Designing a minibinder against a bacterial C-methyltransferase domain-containing protein

This site on a bacterial C-methyltransferase domain-containing protein is crowded with aspartates and glutamates, with nonpolar side chains scattered between them. Carboxylates are well hydrated, so anything that covers them has to make up for the water it displaces.

Target sequence: MKKGILSVLSFVGGSIAGISAAGSLLSKQVREKKRYADKHLAIMQVMNQWIINKQEGKSLVSFFEENEYKSIAIYGMSYLGERLVDELQDSDIEVCYGIDKNAENIYSDVDMKKPDDDLEDVDAVIVTAIFFFDEIEEQLEKVMDCPIISLEDIVQGV

Starting minibinder, 66 residues: PPMPRSSEEKALRRRARELRREFLRENPDGRFSREQQRQAQALVDAAKRAHAEAQPEYDLERRLAA

Structure prediction before any mutation:
């Protein structure tokens, strides 16, 4: 009788621990998928507003001209970064280089650097990895004196 | 070099970004109410004012340092 009770309690205890571990892993997966969705929603919203700006005859070039940012670097050379390069292509604004953790695997007409490379002075750094802006700003402020600006802020404030 | 953003401006911009994230979770198609649009824009406008108000002093300090 006592041996059977202890075995049942041990089995129940082991089963509860297994259920708790599985519940913890599922909760982590749910949080990760929500962050993934939130990131894409944020990007989609920026792209939509950018299209609205263009349909209203507005250009991001005016932001750079008004602030006298004549040379820039772009942090993040994915879809948003490529569209920013295209937006500025016929302007007087120079894209001096791009910054990306995956710089060696990016084929671009813009010179590409890793975050830990020597980052020459520019008038501003534009961060296109908008969901991670706060972390990127904190890191870049350690090594650069110029303004560090989220592309989201530019698109939303034009 | 252009003036760095102040802590106040950064905080206002961060709050605006956080607010837009919240609105997108509530309205995934991006159809924000007029009140939601106004709230986010007010934070952006406040950040712009904070930057603009600091600009003249910064410009003067740079001229005197040159």
């Amino acid at each position: 009788m006592k041996k059977g009770i202890l075995s049942v309690l041990s089995f129940v205890g082991g089963s509860i621990a297994g259920i708790s571990a599985a519940g913890s892993l599922l909760s982590k997966q749910v949080r990760e998928k929500k962050r993934y969705a939130d990131k894409h929603l944020a990007i989609m919203q920026v792209m939509n507003q950018w299209i609205i700006n263009k349909q209203e005859g507005k250009s991001l070039v005016s932001f750079f001209e008004e602030n006298e940012y004549k040379s820039i670097a772009i942090y993040g050379m994915s879809y948003l970064g490529e569209r920013l390069v295209d937006e500025l292509q016929d302007s007087d604004i120079e894209v001096c280089y791009g910054i990306d953790k995956n710089a060696e695997n990016i084929y671009s007409d813009v010179d590409m650097k890793k975050p830990d490379d020597d980052l020459e002075d520019v008038d501003a750094v534009i961060v296109t990895a908008i969901f991670f802006f706060d972390e990127i700003e904190e890191q870049l402020e350690k090594v650069m004196d110029c303004p560090i600006i989220s592309l989201e802020d530019i698109v939303q404030g034009v | 070099p252009p003036m760095p953003r102040s802590s106040e401006e950064k905080a206002l911009r961060r709050r605006a970004r956080e607010l837009r994230r919240e609105f997108l979770r509530e309205n995934p198609d991006g159809r924000f109410s007029r009140e939601q649009q106004r709230q986010a824009q007010a934070l952006v406008d406040a950040a712009k004012r904070a930057h603009a108000e600091a600009q003249p002093e910064y410009d003067l300090e740079r001229r005197l340092a040159a």

The binder initially meets the site mainly through its first helix and N-terminal loop. All structures and effects described here come from computation, with no experiment behind them. Each variant makes one or more swaps in the template, meaning the best binder so far, and is compared with it.

1. Phe32Leu replaces a binder loop residue that has no lasting contact with the target. The swap is predicted to be tolerated, with essentially no change, and the template stays. Leucine finds no partner either, which probably explains why losing the ring matters so little.

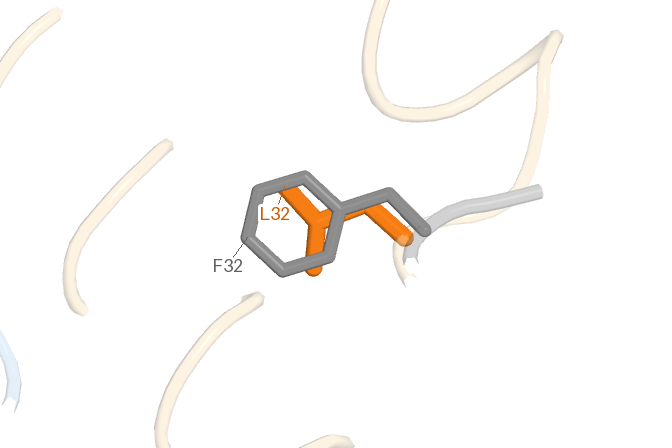
Phe32Leu, with the old side chain gray and the new one orange; target residues, blue in close-ups, are too distant to appear. Dashes in these pictures mark polar contacts in a single prediction; the text goes by what most predictions agree on, which may be fewer bonds.

2. Arg17Lys + Leu24Phe alters the first helix. Arg17 lies against the target's Phe133 and Glu152 and forms salt bridges with Asp134 and Asp153, while Leu24 touches target Gln45. Predicted affinity is far lower, and the binder cannot be placed reliably. Lysine may be unable to span carboxylates as arginine's broad guanidinium group does, but the bulkier phenylalanine could also be responsible.

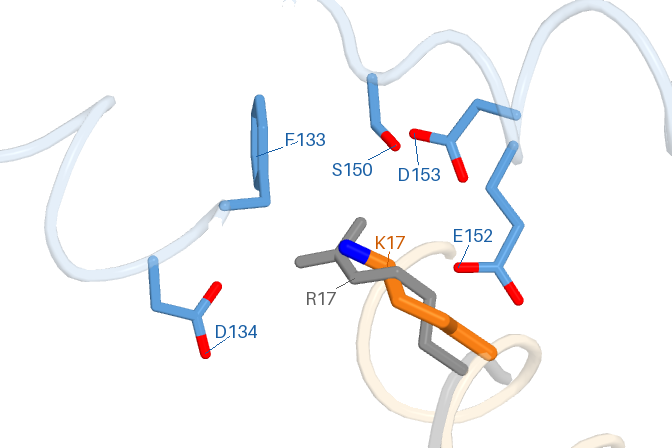
Arg17Lys beside target Phe133, Asp134, Glu152 and Asp153.

3. Arg20Glu + Pro28Ala changes a first-helix arginine that pairs with target Glu152 and rests on Gln156, plus a loop proline that grazes target Leu41 and Met44. The variant comes out far behind in the prediction, with no dependable binding geometry. Repulsion between the new glutamate and Glu152 is a likely cause, although the swaps are not separated.

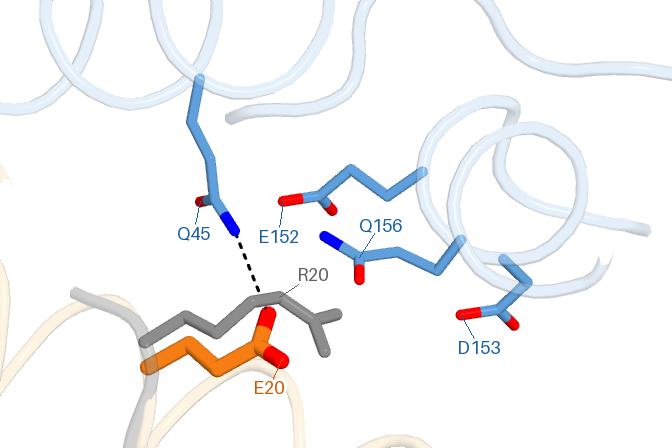
Arg20Glu with target Gln45, Glu152, Asp153 and Gln156.

4. Arg21Gln + Arg25Ala neutralizes two first-helix positions. Arg21 touches target Ala42 and bridges to Glu152, and Arg25 pairs with target Asp38. This is a poorer predicted binder, and its placement is uncertain. Neither new side chain can form a salt bridge, so weaker attraction at one or both positions is plausible.

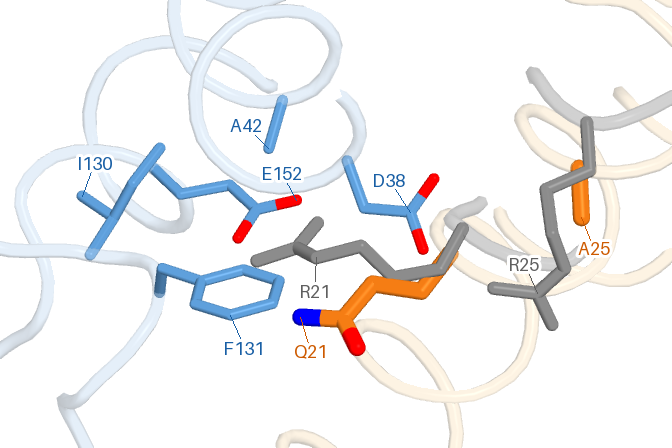
Arg21Gln + Arg25Ala near target Asp38, Ala42 and Glu152.

5. Lys10His replaces a lysine early in the first helix that lies along target Glu137 and pairs with Glu141. It is far inferior by the score, and no clear docking emerges. As a lone swap, it ties the loss to position 10. Histidine is shorter and mostly uncharged at neutral pH, so it probably cannot maintain the ion pair.

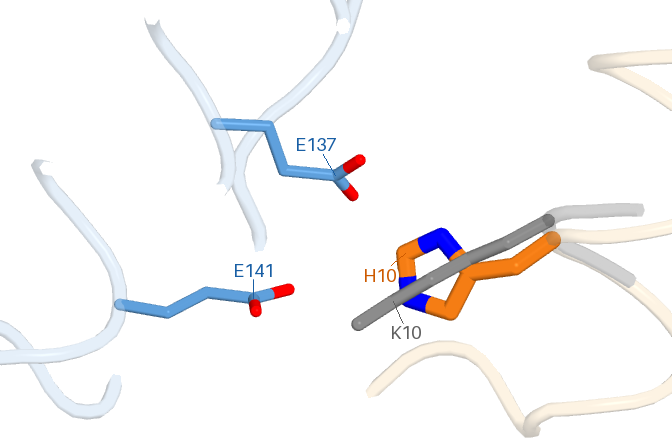
Lys10His next to target Glu137 and Glu141.

6. Pro2Ile + Arg17Phe changes the loop proline that sits against target Tyr69, Asp123 and Pro147, along with the arginine linking target Asp134 and Asp153. The pair is predicted to be severely damaging. The new contacts cannot be trusted, but a phenyl ring would presumably leave those carboxylates without a compensating charge. The isoleucine's share is unknown.

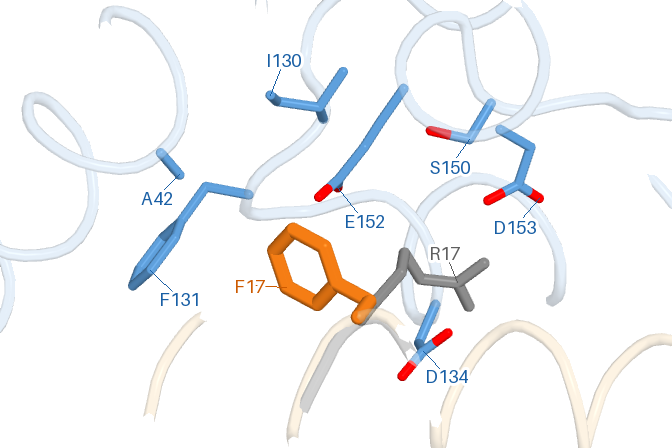
Arg17Phe, with the variant overlaid on the template's pose, among target Phe131, Asp134, Glu152 and Asp153.

7. Met3Phe + Arg17His replaces a loop methionine that only brushes target Pro147, and again the arginine between the target's aspartates. Predicted affinity is much lower, with the binding mode unresolved. Histidine can donate hydrogen bonds but likely lacks the reach and charge for this spot. The phenylalanine may add a cost of its own.

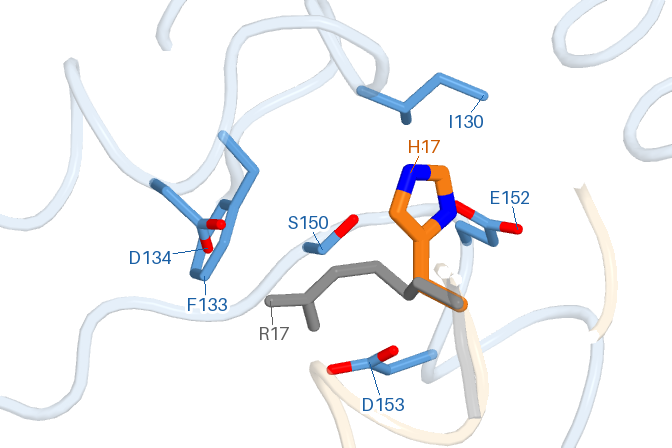
Arg17His, superimposed on the template's pose, with target Phe133, Asp134, Glu152 and Asp153.

8. Pro2Arg + Arg17Ala puts arginine where proline meets target Tyr69, Asp123 and Pro147, and trims the partner of target Asp134 and Asp153 to a methyl group. The result is a far poorer predicted binder that finds no convincing position. Net charge is unchanged, which suggests that the location of the charge, the proline's fit, or both matter beyond overall attraction.

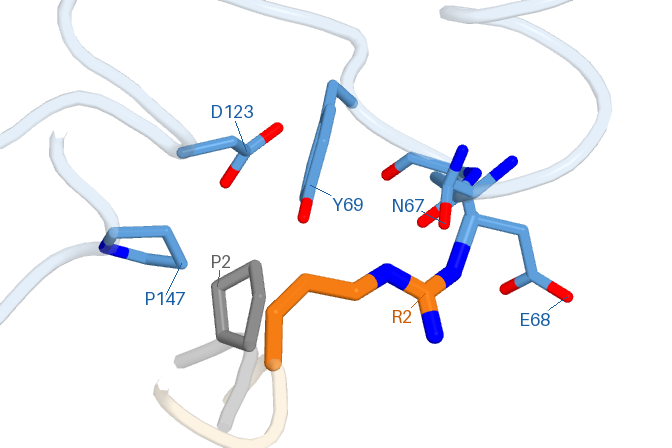
Pro2Arg near target Glu68, Tyr69, Asp123 and Pro147.

9. Lys10Glu + Arg14Lys reverses the charge facing target Glu137 and Glu141 and shortens the first-helix side chain paired with target Asp134. The variant falls far behind in the prediction and yields no reliable complex. Glutamate at position 10 would face like charges, consistent with the sensitivity seen in variant 5. Whether lysine can serve at position 14 remains open.

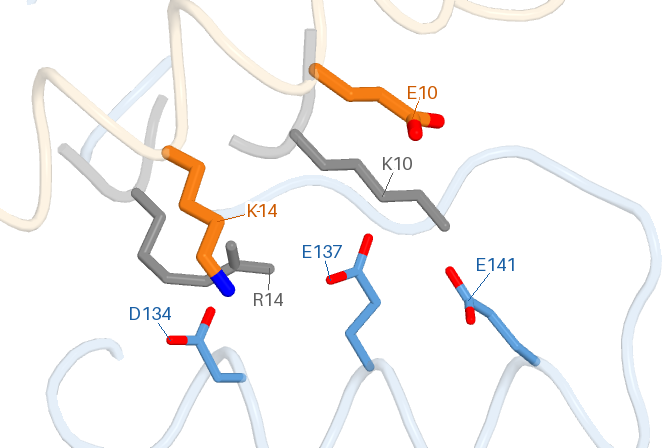
Lys10Glu + Arg14Lys opposite target Asp134, Glu137 and Glu141.

10. Pro1Val + Arg21Glu changes the binder's first residue, which has no regular partner, and the arginine that meets target Ala42 and Glu152. This variant is greatly inferior by the score, and its orientation is undetermined. The charge reversal is the likelier cause, since it would turn attraction to Glu152 into repulsion.

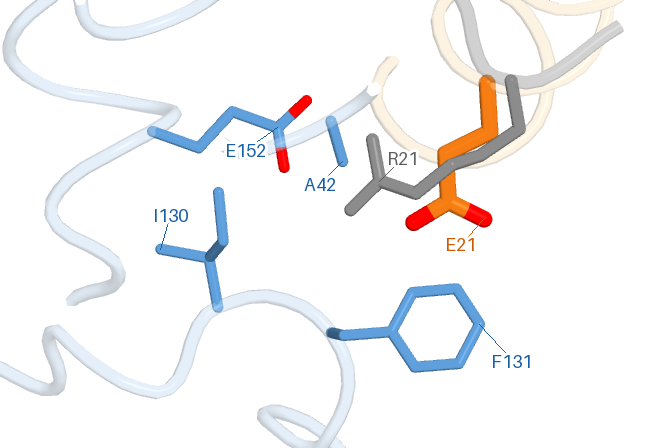
Arg21Glu with target Ala42, Ile130, Phe131 and Glu152.

11. Lys10Tyr + Arg21Glu replaces the salt-bridge partners of target Glu141 and Glu152, respectively. Predicted affinity is far lower, with no trustworthy interface to inspect. Tyrosine offers a hydroxyl but no positive charge, and the glutamate repeats the previous reversal, so both swaps may contribute.

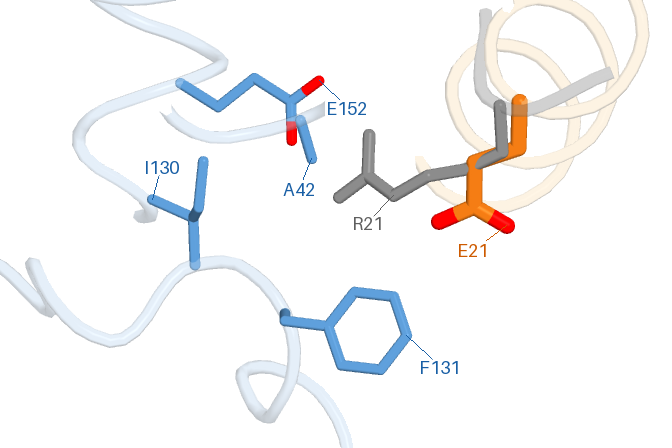
Arg21Glu, with the variant placed on the template's pose, near target Ala42, Ile130, Phe131 and Glu152.

12. Lys10Gly + Arg17Gln removes the side chain that reaches target Glu141 and puts a neutral amide in place of the bridge to target Asp134 and Asp153. The combination is predicted to be very damaging, and docking is ambiguous. Lost ion pairs are the probable reason, and glycine may also loosen the helix.

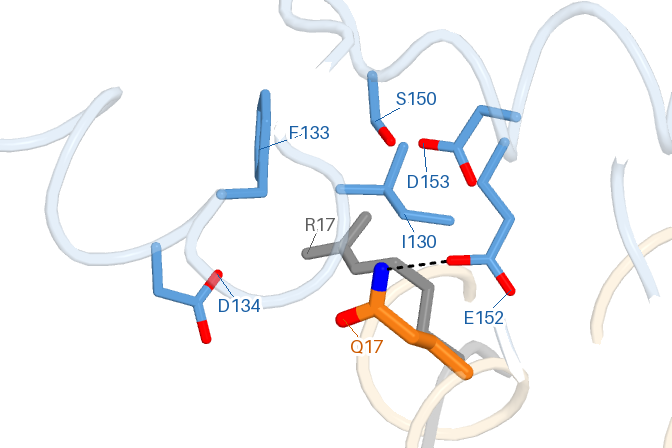
Arg17Gln among target Phe133, Asp134, Glu152 and Asp153.

13. Arg5Asp + Arg21Lys changes a loop arginine that touches target Ile149 and pairs with Asp153, plus the helix arginine at target Ala42 and Glu152. The variant is inferior by the score and has no well-defined placement. Aspartate may be repelled by Asp153, or lysine may imitate Arg21 imperfectly. Variants with lysine or glutamine at position 21 lose less than those with glutamate, though their accompanying swaps differ.

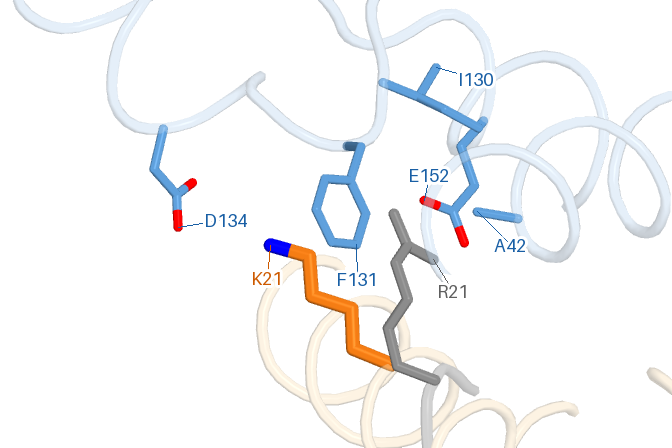
Arg21Lys beside target Ala42, Phe131, Asp134 and Glu152.

14. Arg25Glu reverses the charge paired with target Asp38, late in the first helix. It comes out about level in the prediction and is not carried forward. Glu25 sits near the like charge of Asp38, while binder Lys10 gains a salt bridge to target Glu137 and binder Arg13 hydrogen-bonds to the backbone of target Asp153. These gains may offset the loss, or the original pair may simply contribute little.

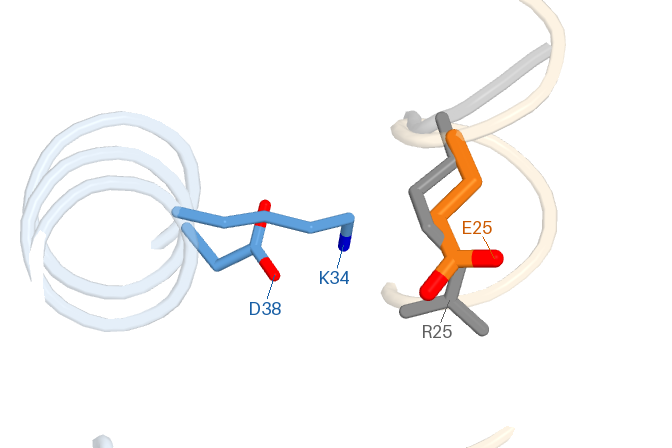
Arg25Glu with target Lys34 and Asp38.

15. Gln55Arg changes a second-helix residue with no persistent target contact. The variant is a far better predicted binder and becomes the template. Arg55 forms a salt bridge with target Glu68 and a hydrogen bond to the backbone of Glu66, so its length and charge appear to recruit another acidic patch. The N-terminal contacts shift as well. Binder Met3 now touches target Asn67 and makes a backbone hydrogen bond to Tyr69, while binder Arg5 leaves target Ile149 and Asp153 for Phe63.

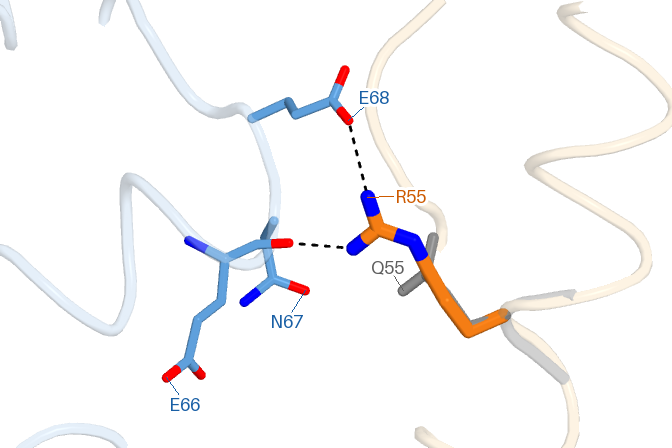
Gln55Arg, with the old binder overlaid on the new pose, beside target Glu66, Asn67 and Glu68.

16. Ser6Thr + Pro28Gly alters two loop residues: Ser6 has no stable contact, and Pro28 now rests on target Leu41. Predicted affinity is far lower than the new template's. Neither new residue holds a contact. Binder Met3 loses its interactions with target Asn67 and Tyr69, binder Arg5 returns from target Phe63 to Asp153, and binder Phe32 meets target Gln45. Branched threonine may disturb the N-terminal loop, though the lost proline contact could also count.

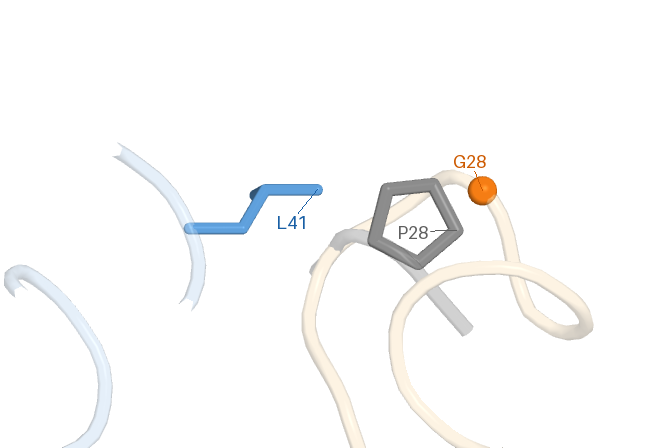
Pro28Gly near target Leu41.

17. Arg13Gln + Arg31Phe replaces a first-helix arginine that lies against target Asp153 and hydrogen-bonds to its backbone, and a loop arginine without a steady partner. The variant comes out ahead in the prediction, so both swaps join the template. Gln13 still touches Asp153 without that hydrogen bond, and Phe31 stays unengaged. Binder Arg5 gains a hydrogen bond to target Tyr69 and contact with Ile149, and binder Val44 meets target Gln156. The benefit may be indirect, since the swapped residues' own contacts do not explain it.

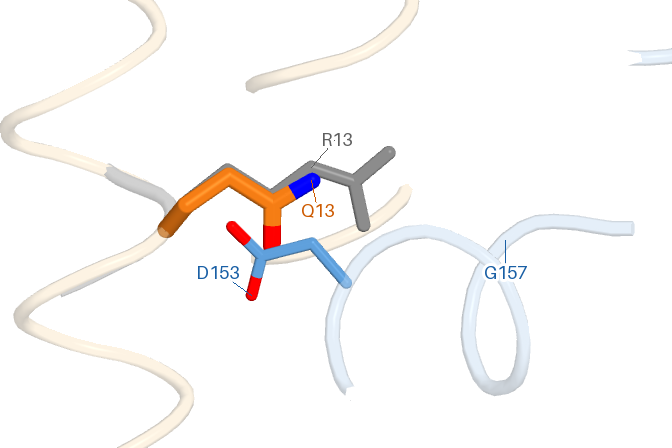
Arg13Gln alongside target Asp153 and Gly157.

18. Met3Arg + Asp29Pro changes the methionine that leans on target Tyr69 and makes a backbone hydrogen bond to it, plus a loop aspartate that skims target Met44. The pair is predicted to be strongly damaging, leaving no credible bound arrangement. Arginine may fit poorly where methionine sat, or proline may force an unsuitable loop shape.

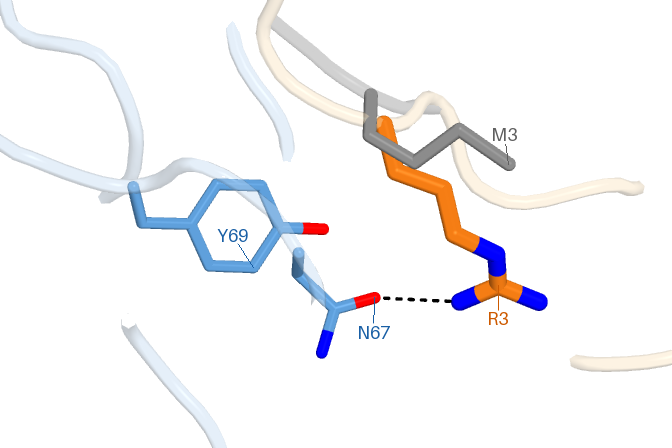
Met3Arg next to target Asn67 and Tyr69.

19. Pro4Met + Pro28Gly replaces two loop prolines in marginal contact with target Pro147 and Leu41, respectively. The variant is superior by the score, and both swaps are kept. Met4 settles against Pro147, while Gly28 still only grazes Leu41. Binder Arg5 loses contact with target Ile149, and binder Arg14 loses a salt bridge to target Glu137. Methionine's nonpolar contact is a plausible source of the gain, though it is not isolated. Pro28Gly also occurs in variant 16, so the loss there probably involves Ser6Thr or the different template.

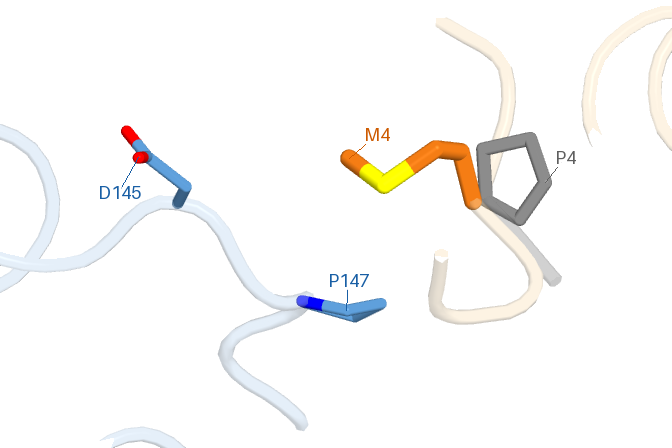
Pro4Met with target Asp145 and Pro147.

The best design overall is variant 19, which carries Pro4Met + Arg13Gln + Pro28Gly + Arg31Phe + Gln55Arg. It is a far better predicted binder than the start, and its interface is modelled with confidence.

Final sequence: PPMMRSSEEKALQRRARELRREFLRENGDGFFSREQQRQAQALVDAAKRAHAEARPEYDLERRLAA

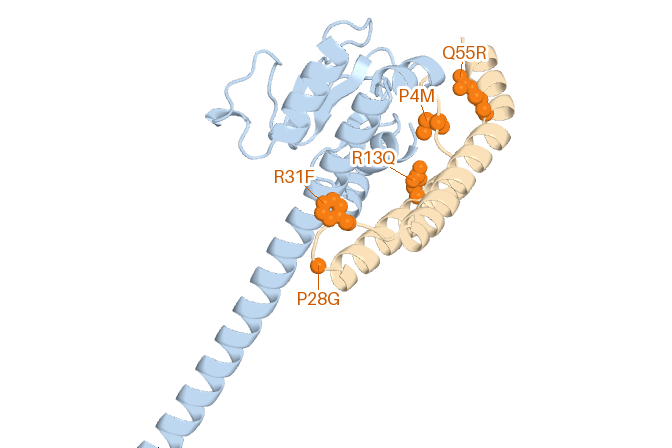
The final complex, with the target pale blue, the binder pale orange and side chains that differ from the start as orange spheres.

The predictions favor long, positively charged side chains at particular places on the binder's first helix: Lys10 facing target Glu137 and Glu141, Arg14 at Asp134, Arg17 between Asp134 and Asp153, and Arg20 and Arg21 at Glu152. Of these, only Lys10 is tested alone. The case for the arginines rests on their contacts and on paired swaps, most often at Arg17. On the second helix, arginine at position 55, reaching target Glu66 and Glu68, gives the clearest predicted gain. In the final model, binder Lys48, His51 and Arg62 add polar contacts to target Gly157, Asn67 and Glu68, respectively.

Around these charges, the models favor nonpolar contact from binder Pro2, Met3 and Met4 near target Tyr69 and Pro147, with binder Arg5 hydrogen-bonding alongside, and from binder Leu24 against target Leu41, Ala42 and Gln45. Positive charge is not needed everywhere, as binder positions 13, 25 and 31 can do without it. The predictions argue against acidic residues at binder positions 10, 20 and 21, against shortening or neutralizing the central basic side chains, and against changes that pull the N-terminal loop away from the target's Tyr69.